# Fitting a helical minibinder to a bacterial aspartate kinase

A protein surface that mixes oily and charged groups asks two things of a binder: cover the hydrocarbon, and leave polar atoms with either a partner or access to water. That is the problem at this largely helical site on a bacterial aspartate kinase, where aromatic rings and leucines lie among acids, bases and amides.

The target sequence, possibly a single domain of the enzyme: MIRIADAIEELLQTNDFLAFGLHKDLLNLSQLARYLQPLIEARTLKEVQVSAIQMNLSRIKRRKQTVVASPLADFYIDKINIHTDLVSFTVAKSNQAHRDLNEVYNTVRQRGGFMTITEGISEITSILEKDHFPIAQETMRDSLKHVHHQLASVGVKFNEKFLEVPGVLHAMLQMVAMQGINVLEVSSTATEFIIYIQKAQVNLAFESILTRFGKDRPKQPW

The starting binder, a three-helix design of 94 residues: GRDDDRLFRRAQSRMDQFFEFAAGFLELIEDSGDEELLKEFKKLFQSSFEKMIKIYSAIRSSGDSSVRRSLLDELEEALESFRSAARSLARRAS

The two are predicted to dock like this:
């Protein structure tokens, strides 16, 4: 159970616009407090008055003396690509599933194909090319769950000088989310981010990311 | 009930989408340095937020699932109206 003030700070930290908007006079504090009330009550497990939330928002607004320039102001991407005709599936974690996935991966790799394996807390998700999906169907002894066909990815490559810039992945996901595109999976390496989405939406995602972060950025179409 | 929780979470998701869209759009306006566009966007945002908060509050206070579903549709329409109006502002500024 967390304190009311801490719940407010946490909610503001997860929504950059709300924190920034408090300093730009975009937000009606009483309306914002009414919006936040149920979210704060869920986090604190208590009833919380709108006036208490509003007072805390006012204090936060006064406490921030200067707005720091956006850390993304100079960010740009070096390369962007699309990879189409992908399929994802999920299996429960087990020793058998690990062995089977390694076999699938080795076979796909011998054929020069693309495959990912992402291990979570209780499940493993793999993404591979449609042409290689039958290998997984034939090899995996465990049931394939959450199978998604007709996927594509948008991958970006950025310069190492941006490794310590906070918020790069968030900004990329925000641009995609603004277009109503559901992101199925995200993966990263040191200097690459890849998002996986429905193939039908990939051109819009590509254009949105390129417009926002391309080196020679064209005027925004919105 | 559990269905009510899901409907309320969907309403919250629409409000999150509203804020996320507004954040991205505000960044673009500030990068452009167009003070008149910023003024117009502020006005649009504030009126849209007022409308969406009223619908959101009505979803929260309604006891009828059919009414809540109808209000969710209204909330979605308000969100799309805001997005459309914001994009129209951007096109006029370009």
């Amino acid at each position: 159970m967390i304190r009311i003030a801490d719940a407010i700070e946490e909610l503001l930290q997860t929504n950059d616009f709300l924190a920034f908007g408090l300093h730009k006079d975009l937000l009606n504090l009483s309306q914002l407090a009414r919006y936040l009330q149920p979210l704060i009550e869920a986090r604190t497990l208590k009833e919380v008055q709108v006036s208490a939330i509003q007072m805390n928002l006012s204090r936060i607004k006064r406490r921030k003396q200067t707005v720091v320039a956006s850390p993304l102001a100079d960010f740009y991407i070096d390369k962007i690509n699309i990879h189409t005709d992908l399929v994802s599936f999920t299996v429960a974690k087990s020793n058998q599933a690990h062995r089977d996935l390694n076999e699938v991966y080795n076979t796909v790799r011998q054929r020069g194909g693309f495959m990912t394996i992402t291990e979570g807390i209780s499940e493993i998700t793999s993404i591979l090319e449609k042409d290689h999906f039958p290998i997984a169907q034939e090899t995996m002894r465990d049931s394939l769950k959450h199978v998604h066909h007709q996927l594509a990815s948008v991958g970006v490559k950025f310069n190492e000088k941006f490794l310590e810039v906070p918020g790069v992945l968030h900004a990329m996901l925000q641009m995609v989310a603004m277009q109503g595109i559901n992101v199925l999976e995200v993966s990263s390496t040191a200097t690459e981010f890849i998002i996986y989405i429905q193939k039908a939406q990939v051109n819009l995602a590509f254009e949105s990311i390129l417009t926002r972060f391309g080196k020679d950025r064209p005027k925004q179409p919105w | 009930g559990r269905d009510d929780d899901r409907l309320f979470r969907r309403a919250q998701s629409r409000m999150d989408q509203f804020f996320e869209f507004a954040a991205g759009f505000l960044e673009l306006i500030e990068d452009s340095g167009d003070e008149e566009l910023l003024k117009e966007f502020k006005k649009l945002f504030q009126s849209s937020f007022e409308k969406m908060i009223k619908i959101y509050s009505a979803i929260r206070s309604s006891g009828d699932s059919s009414v809540r579903r109808s209000l969710l549709d209204e909330l979605e329409e308000a969100l799309e109206s805001f997005r459309s109006a914001a994009r129209s502002l951007a096109r006029r500024a370009s």

Nothing here is measured: both the structures and the changes in binding come from a computer model. Each step makes one or more replacements in the reference, the best design up to that point, and is judged against it. Replacements always refer to the binder.

1. What does F49H do in the second helix? The binder's Phe49 rests against the target's Gln31 and Leu32. With histidine there, predicted binding is weaker, and the reference stays. The model cannot place this variant reliably, so its contacts are unknown, but a smaller, more polar ring may be a poor cover for this surface.

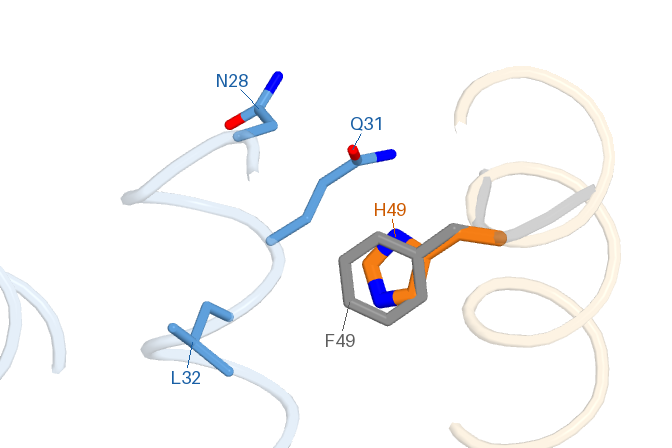
F49H overlaid on the reference pose near target Asn28, Gln31 and Leu32, with the old side chain gray, the new one orange and target residues blue. Here and below, any dashes link polar atoms that lie close in one sampled model; the description keeps to bonds found in a majority of the models.

2. How does the first helix respond to A23V? The binder's Ala23 touches the target's Phe17. The replacement is predicted to strengthen binding greatly, and this design becomes the reference. Valine reaches the target's Phe20 as well as Phe17, and the binder settles into a new position, trading several other contacts. The likely gain is that the extra carbons fill space beside the aromatic rings.

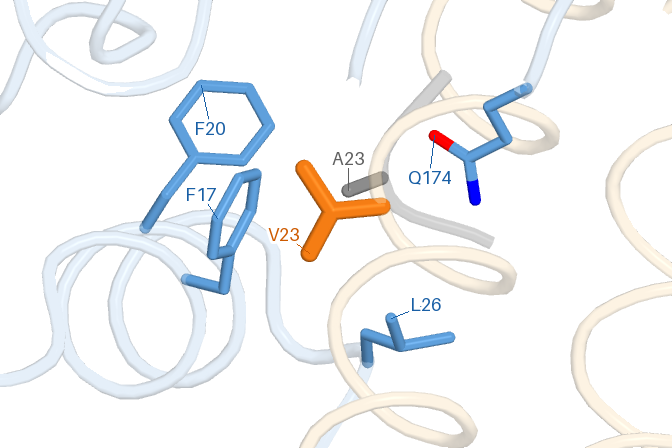
A23V with target Phe17, Phe20, Leu26 and Gln174.

3. What difference does the hydroxyl of F45Y make? The binder's Phe45 lies against the target's Leu26 and Leu27. Predicted binding is much weaker, so phenylalanine stays. Tyrosine touches the same leucines, although the binder moves. The contacts alone do not explain the loss; perhaps the hydroxyl is hard to accommodate in such oily surroundings.

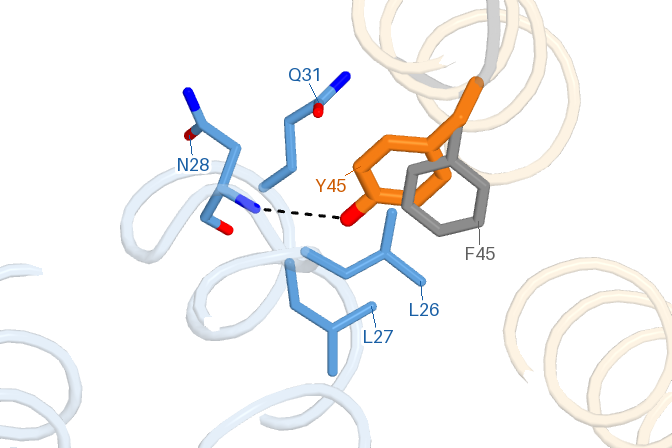
F45Y with target Leu26, Leu27, Asn28 and Gln31.

4. What comes of E20Q/L26K/E27Y/R87Y? The binder's Glu20 touches the target's Phe17 and hydrogen-bonds with His170 and Gln174, while its Leu26 meets the target's Lys24 and Leu26. Glu27 contacts the target's Phe20 and forms a salt bridge with Arg212, and Arg87 grazes the stretch around target Met178. The set is predicted to be strongly deleterious and is dropped. The His170 bond and Arg212 bridge disappear, as does a bridge from binder Glu30 to target Lys24. The new lysine may repel Lys24, but no single replacement can be blamed.

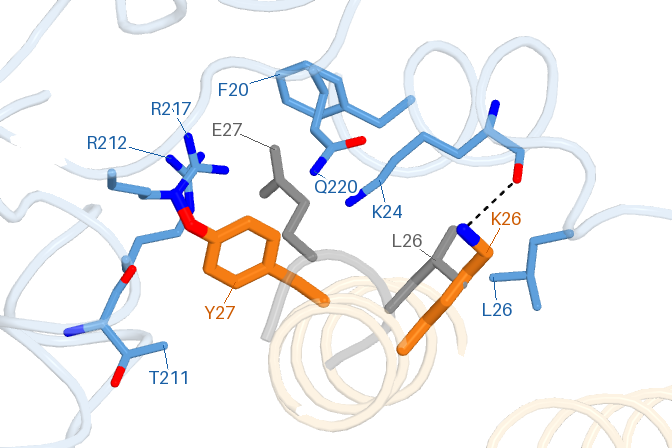
E27Y and L26K with target Phe20, Lys24, Leu26, Arg212 and Gln220.

5. How does F8Y/F19H/V23T/F49M fare? The binder's Phe8 has no lasting contact. Phe19 meets the target's Leu18, Leu27 and Tyr35; Val23 meets Phe17 and Phe20; and Phe49 meets Gln31, Leu32 and Tyr35. Together the replacements are predicted to weaken binding sharply, and none is kept. No dependable arrangement of the complex emerges. Adding polarity at 19 and 23 while removing the ring at 49 plausibly erodes the hydrophobic contact, though their shares cannot be separated.

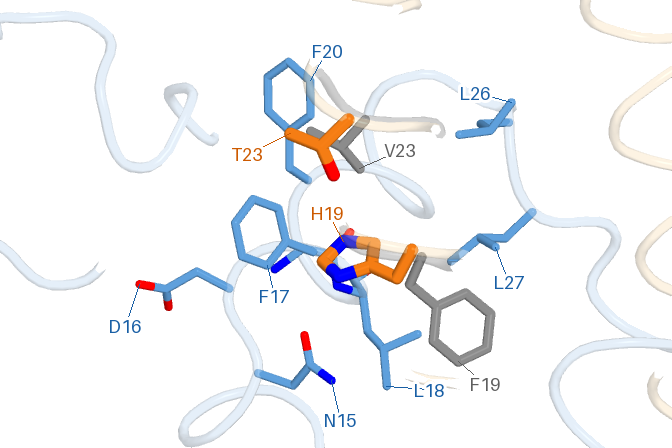
F19H and V23T overlaid on the reference pose, with target Phe17, Leu18, Phe20 and Leu27.

6. What happens with F21V/L26Q/E30I/D31N? The binder's Phe21 touches target Met178, its Leu26 touches the target's Lys24 and Leu26, and Glu30 pairs with that lysine. Asp31 has no regular partner. Predicted binding is far weaker, leaving the reference unchanged. Gln26 gains a hydrogen bond to the backbone of target Lys24, but the salt bridge goes and Val21 only brushes Met178. The binder also moves, taking Met15 and Phe19 off the target's Tyr35. Any of these losses could contribute.

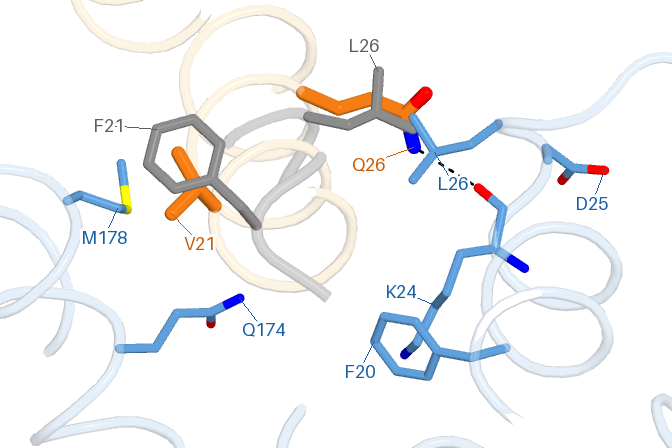
L26Q and F21V with target Phe20, Lys24, Leu26 and Met178.

7. How does an aliphatic side chain compare with a ring in F49L? The binder's Phe49 spans the target's Gln31, Leu32 and Tyr35. Leucine is predicted to be strongly deleterious and is not adopted. It touches the target's Leu27 and Gln31 but misses Leu32 and Tyr35, and the binder repositions. Taken with the histidine result, this suggests that the position needs both the breadth and the nonpolar character of phenylalanine.

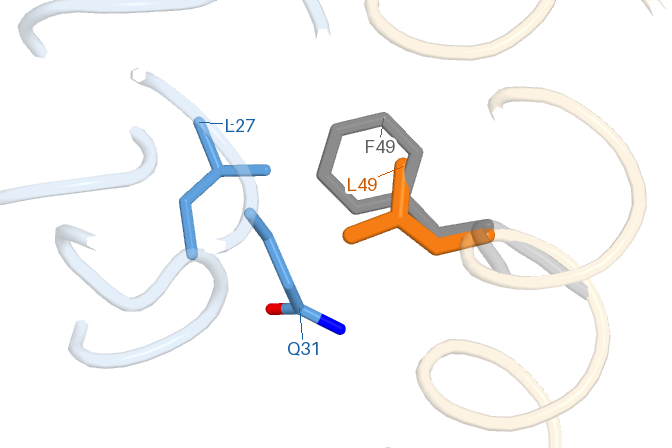
F49L with target Leu27 and Gln31.

8. What is the effect of shortening an amide with Q46N? The binder's Gln46 has a backbone hydrogen bond with the target's Gln31. The replacement is predicted to weaken binding, so glutamine remains. Asparagine keeps that bond, and the contacts offer no clear explanation. Its shorter reach or its lower preference for helices might be responsible.

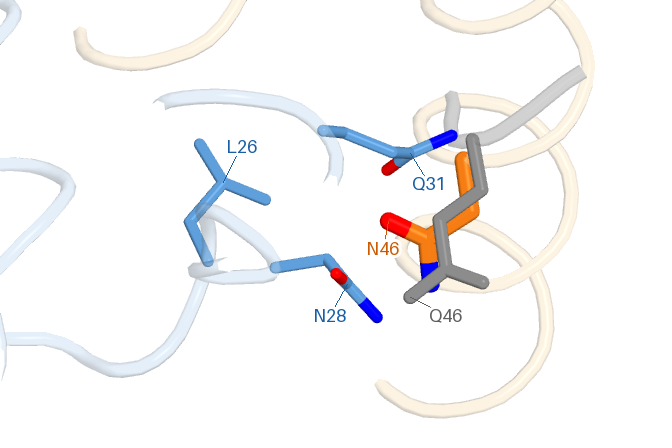
Q46N with target Leu26, Asn28 and Gln31.

9. What does E20P do to the first helix? The binder's Glu20 lies against the target's Phe17 and hydrogen-bonds with His170 and Gln174. Predicted binding is much weaker with proline, which is discarded. It touches the target's Phe17 and Met178 but makes neither hydrogen bond, and the binder sits differently. Proline lacks the backbone NH that a helix uses, so distortion of this contact-rich segment is a likely cause.

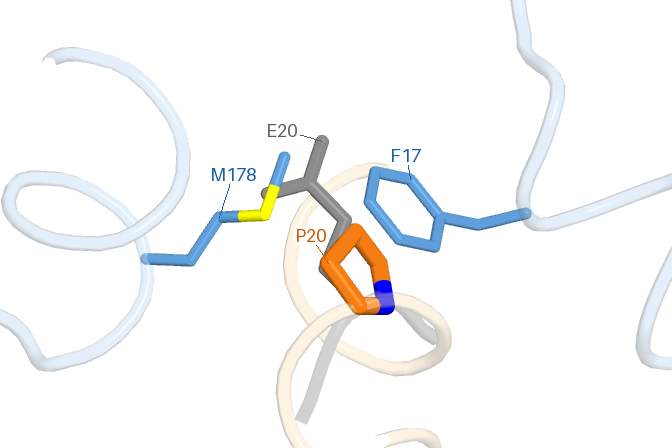
E20P with target Phe17 and Met178.

10. Does L28T matter at the rim of the interface? The binder's Leu28 only skims the target's Met175 and Gln179. The change is predicted to be neutral, and the reference holds. Threonine touches the target's Trp222 instead, apparently exchanging one marginal contact for another.

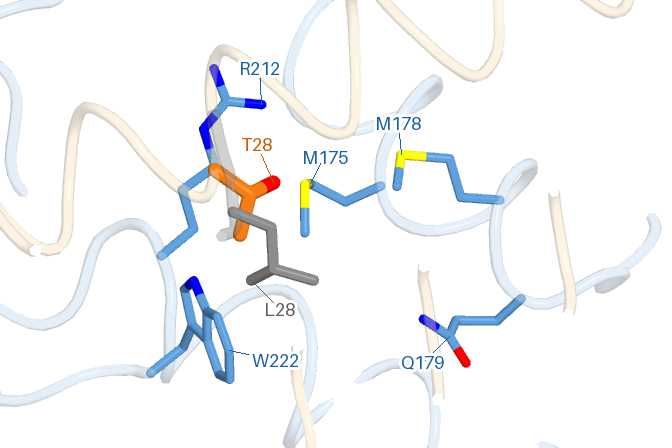
L28T with target Met175, Met178, Gln179 and Trp222.

11. What about a charge at the same place, with L28E? The comparison is again with Leu28 and its light touch on the target's Met175 and Gln179. Predicted binding is essentially unchanged, and leucine stays. Glutamate finds no consistent partner, and the binder adjusts its position. With hydrophobic, polar and charged residues faring alike, position 28 seems to contribute little.

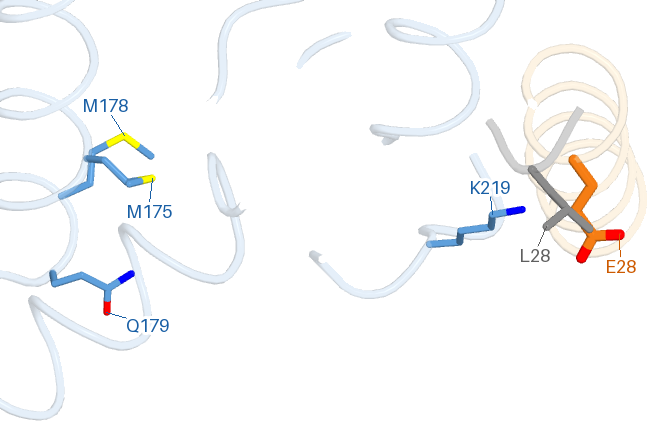
L28E with target Met175, Met178, Gln179 and Lys219.

12. Where does L26Y/E27L/R60W/S65P lead? The binder's Leu26 contacts the target's Lys24 and Leu26, and Glu27 contacts Phe20 and pairs with Arg212. Arg60 touches target Pro38, while Ser65 makes no sustained contact. Predicted binding is stronger, and all four replacements enter the reference. Tyr26 and the binder's new Leu27 both lie against target Phe20, Trp60 spreads over the target's Pro38, Leu39 and Ala42, and Pro65 stays off the interface. Broader hydrophobic coverage probably outweighs the lost salt bridge, although the credit belongs to the set.

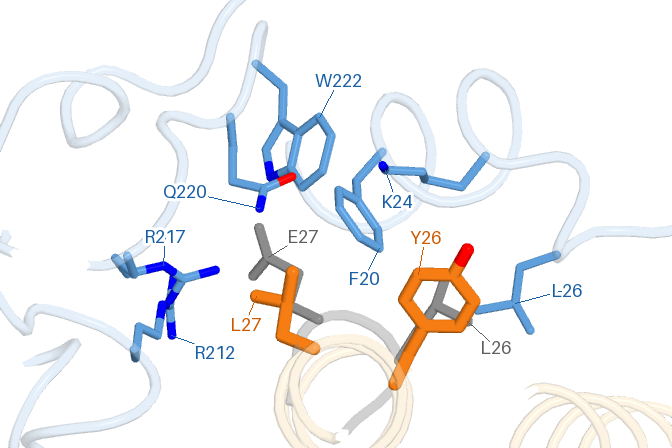
E27L and L26Y with target Phe20, Lys24, Leu26 and Arg212.

13. How does a long, basic side chain behave in V23R? The binder's Val23 sits against the target's Phe17 and Phe20. Arginine is predicted to be beneficial and joins the reference. It keeps both aromatic contacts and adds a salt bridge to the target's Asp16, despite coming close to the like charge of Arg212. Its hydrocarbon stem probably does valine's job while its tip reaches the acid.

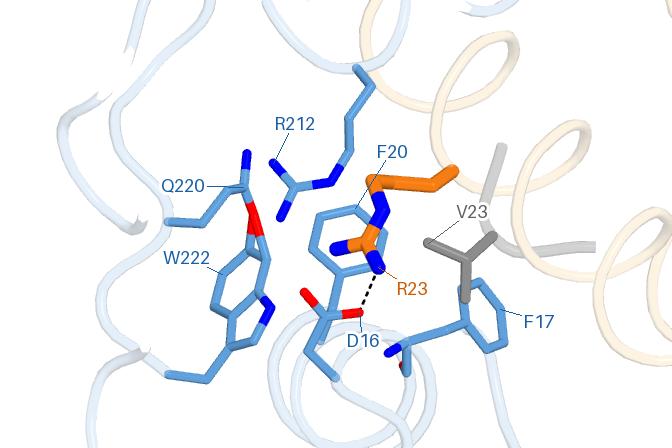
V23R with target Asp16, Phe17, Phe20 and Arg212.

14. What follows from removing a charge with E20N? In the current reference, the binder's Glu20 sits near the target's Asp16, another acid. The model predicts no appreciable change in binding, so glutamate is retained. Asparagine has no steady partner, and the binder shifts. Any repulsion relieved seems minor, and this tolerance suggests that proline's earlier problem lay in the backbone.

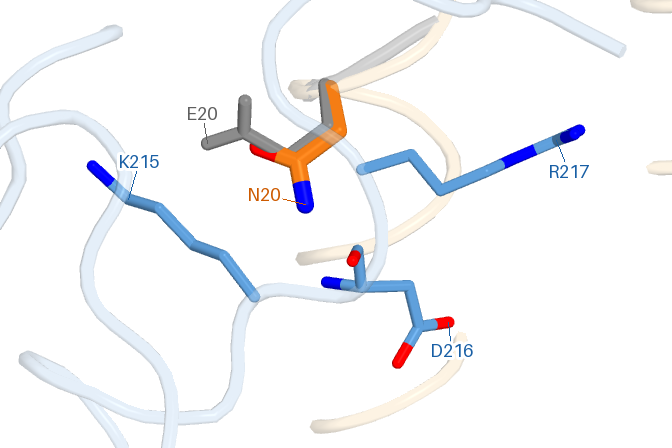
E20N with target Lys215, Asp216 and Arg217.

15. How does the complex take D16S/R23E/L27F/E30A? The binder's Asp16 brushes target Asn15. Arg23 touches the target's Phe17 and Phe20 and pairs with its Asp16, binder Leu27 covers Phe20, and Glu30 pairs with target Lys24. The combination is predicted to weaken binding greatly and is set aside. Glu23 now bridges to the target's Arg212, which Phe27 also touches, but both leave Phe20, and the bridges to Asp16 and Lys24 vanish. The new ion pair apparently cannot repay the combined losses.

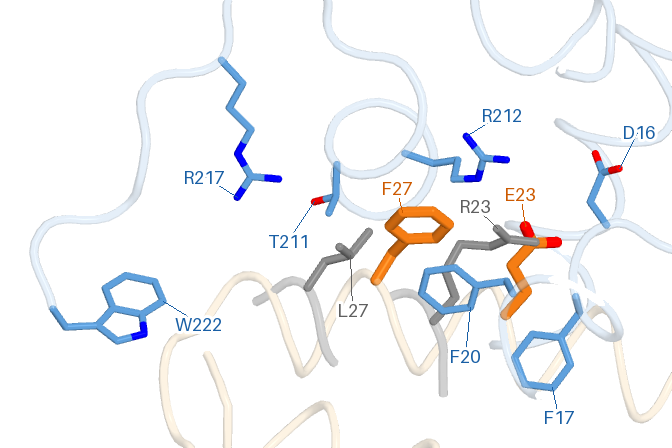
R23E and L27F with target Asp16, Phe17, Phe20 and Arg212.

16. What results from E30D/F45M/E50D/R83I? The binder's Glu30 pairs with target Lys24, and Phe45 contacts the target's Phe17, Leu26 and Leu27. Glu50 bonds to the target's Gln31 and Arg34, while Arg83 has no stable contact. Predicted binding is far weaker, and the reference stands. Asp50 keeps its partners and Ile83 stays clear of the target, but Asp30 loses Lys24 and Met45 loses Leu27. Reduced reach at 30 and the missing ring at 45 are plausible causes, neither tested alone.

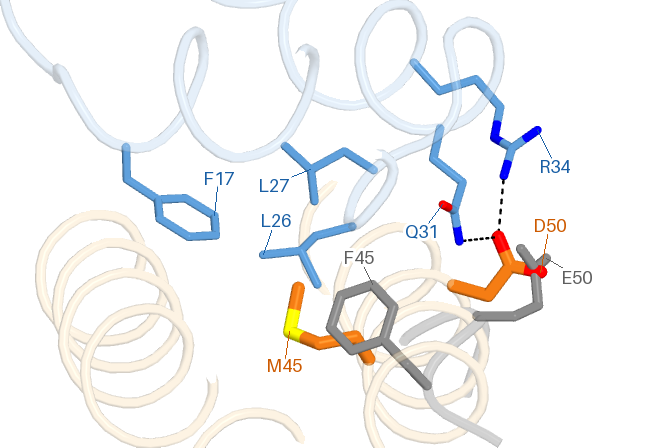
F45M and E50D with target Phe17, Leu26, Leu27, Gln31 and Arg34.

17. What does deleting a hydroxyl with Y56F change? The binder's Tyr56 leans on the target's Tyr35. The replacement is predicted to be neutral and is not carried forward. Phenylalanine keeps that contact and also reaches the target's Pro38 and Leu39. The hydroxyl appears dispensable, and the added contacts bring no evident benefit.

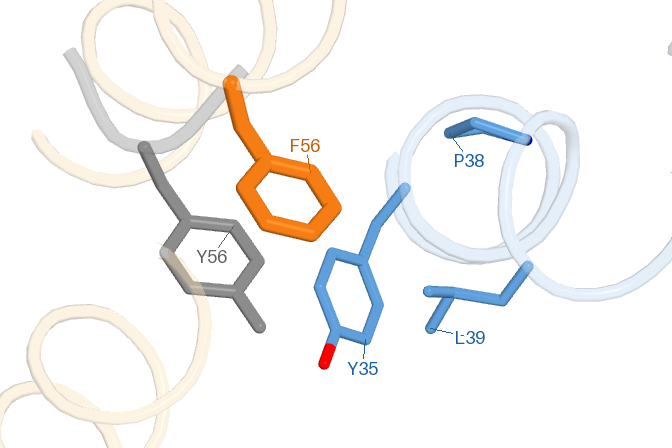
Y56F with target Tyr35, Pro38 and Leu39.

18. What does a small polar residue do in F21S? By now the binder's Phe21 has no persistent contact with the target. With serine, predicted binding is weaker, so phenylalanine stays. Serine touches the target's Met178 and hydrogen-bonds to its backbone, so the contacts do not account for the loss. The ring may help support the binder's own fold.

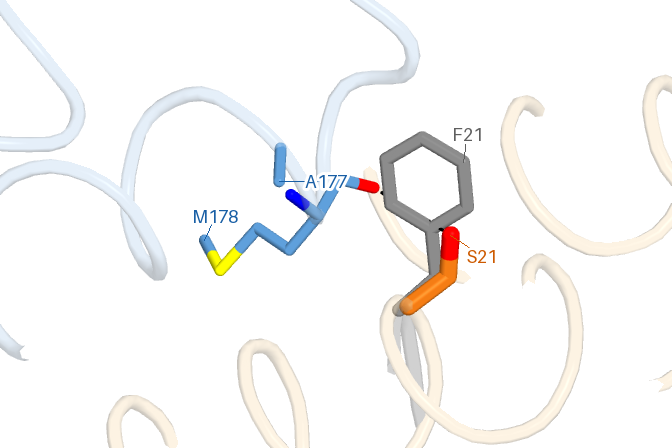
F21S with target Ala177 and Met178.

The best design overall is the one from step 13. It differs from the start by A23R/L26Y/E27L/R60W/S65P, and its predicted binding is much stronger, with a confidently modelled interface.

Its sequence: GRDDDRLFRRAQSRMDQFFEFARGFYLLIEDSGDEELLKEFKKLFQSSFEKMIKIYSAIWSSGDPSVRRSLLDELEEALESFRSAARSLARRAS

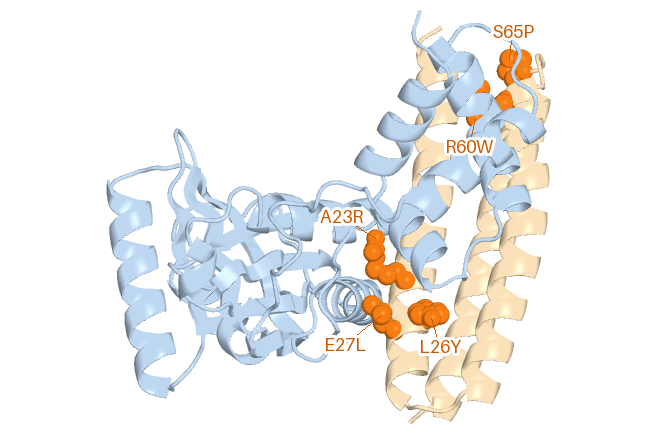
The final complex, with the target pale blue, the binder pale orange and side chains that differ from the start as orange spheres.

So what does this target want? The predictions favor a hydrophobic center built from the binder's Phe19, Phe45 and Phe49, covering the target's Phe17, Leu18, Leu26, Leu27 and Tyr35. The evidence is clearest at 45 and 49, where every alternative tried fares worse, while 19 changes only in a group. Position 23 does best with a side chain that covers the target's Phe17 and Phe20 and carries a positive charge to its Asp16. Binder Tyr26 and Leu27 over Phe20, and Trp60 over the target's Pro38, Leu39 and Ala42, are favored as a set.

Around that center, the modelled interface pairs binder Glu30 with target Lys24 and an acid at 50 with target Arg34, and it prefers glutamine to asparagine at 46. Position 28 is permissive, 56 accepts tyrosine or phenylalanine, and 20 tolerates asparagine. The predictions argue against smaller or more polar residues at 45 and 49, proline at 20 and serine at 21, and they warn that a new hydrogen bond or salt bridge need not make up for what the old side chain provided.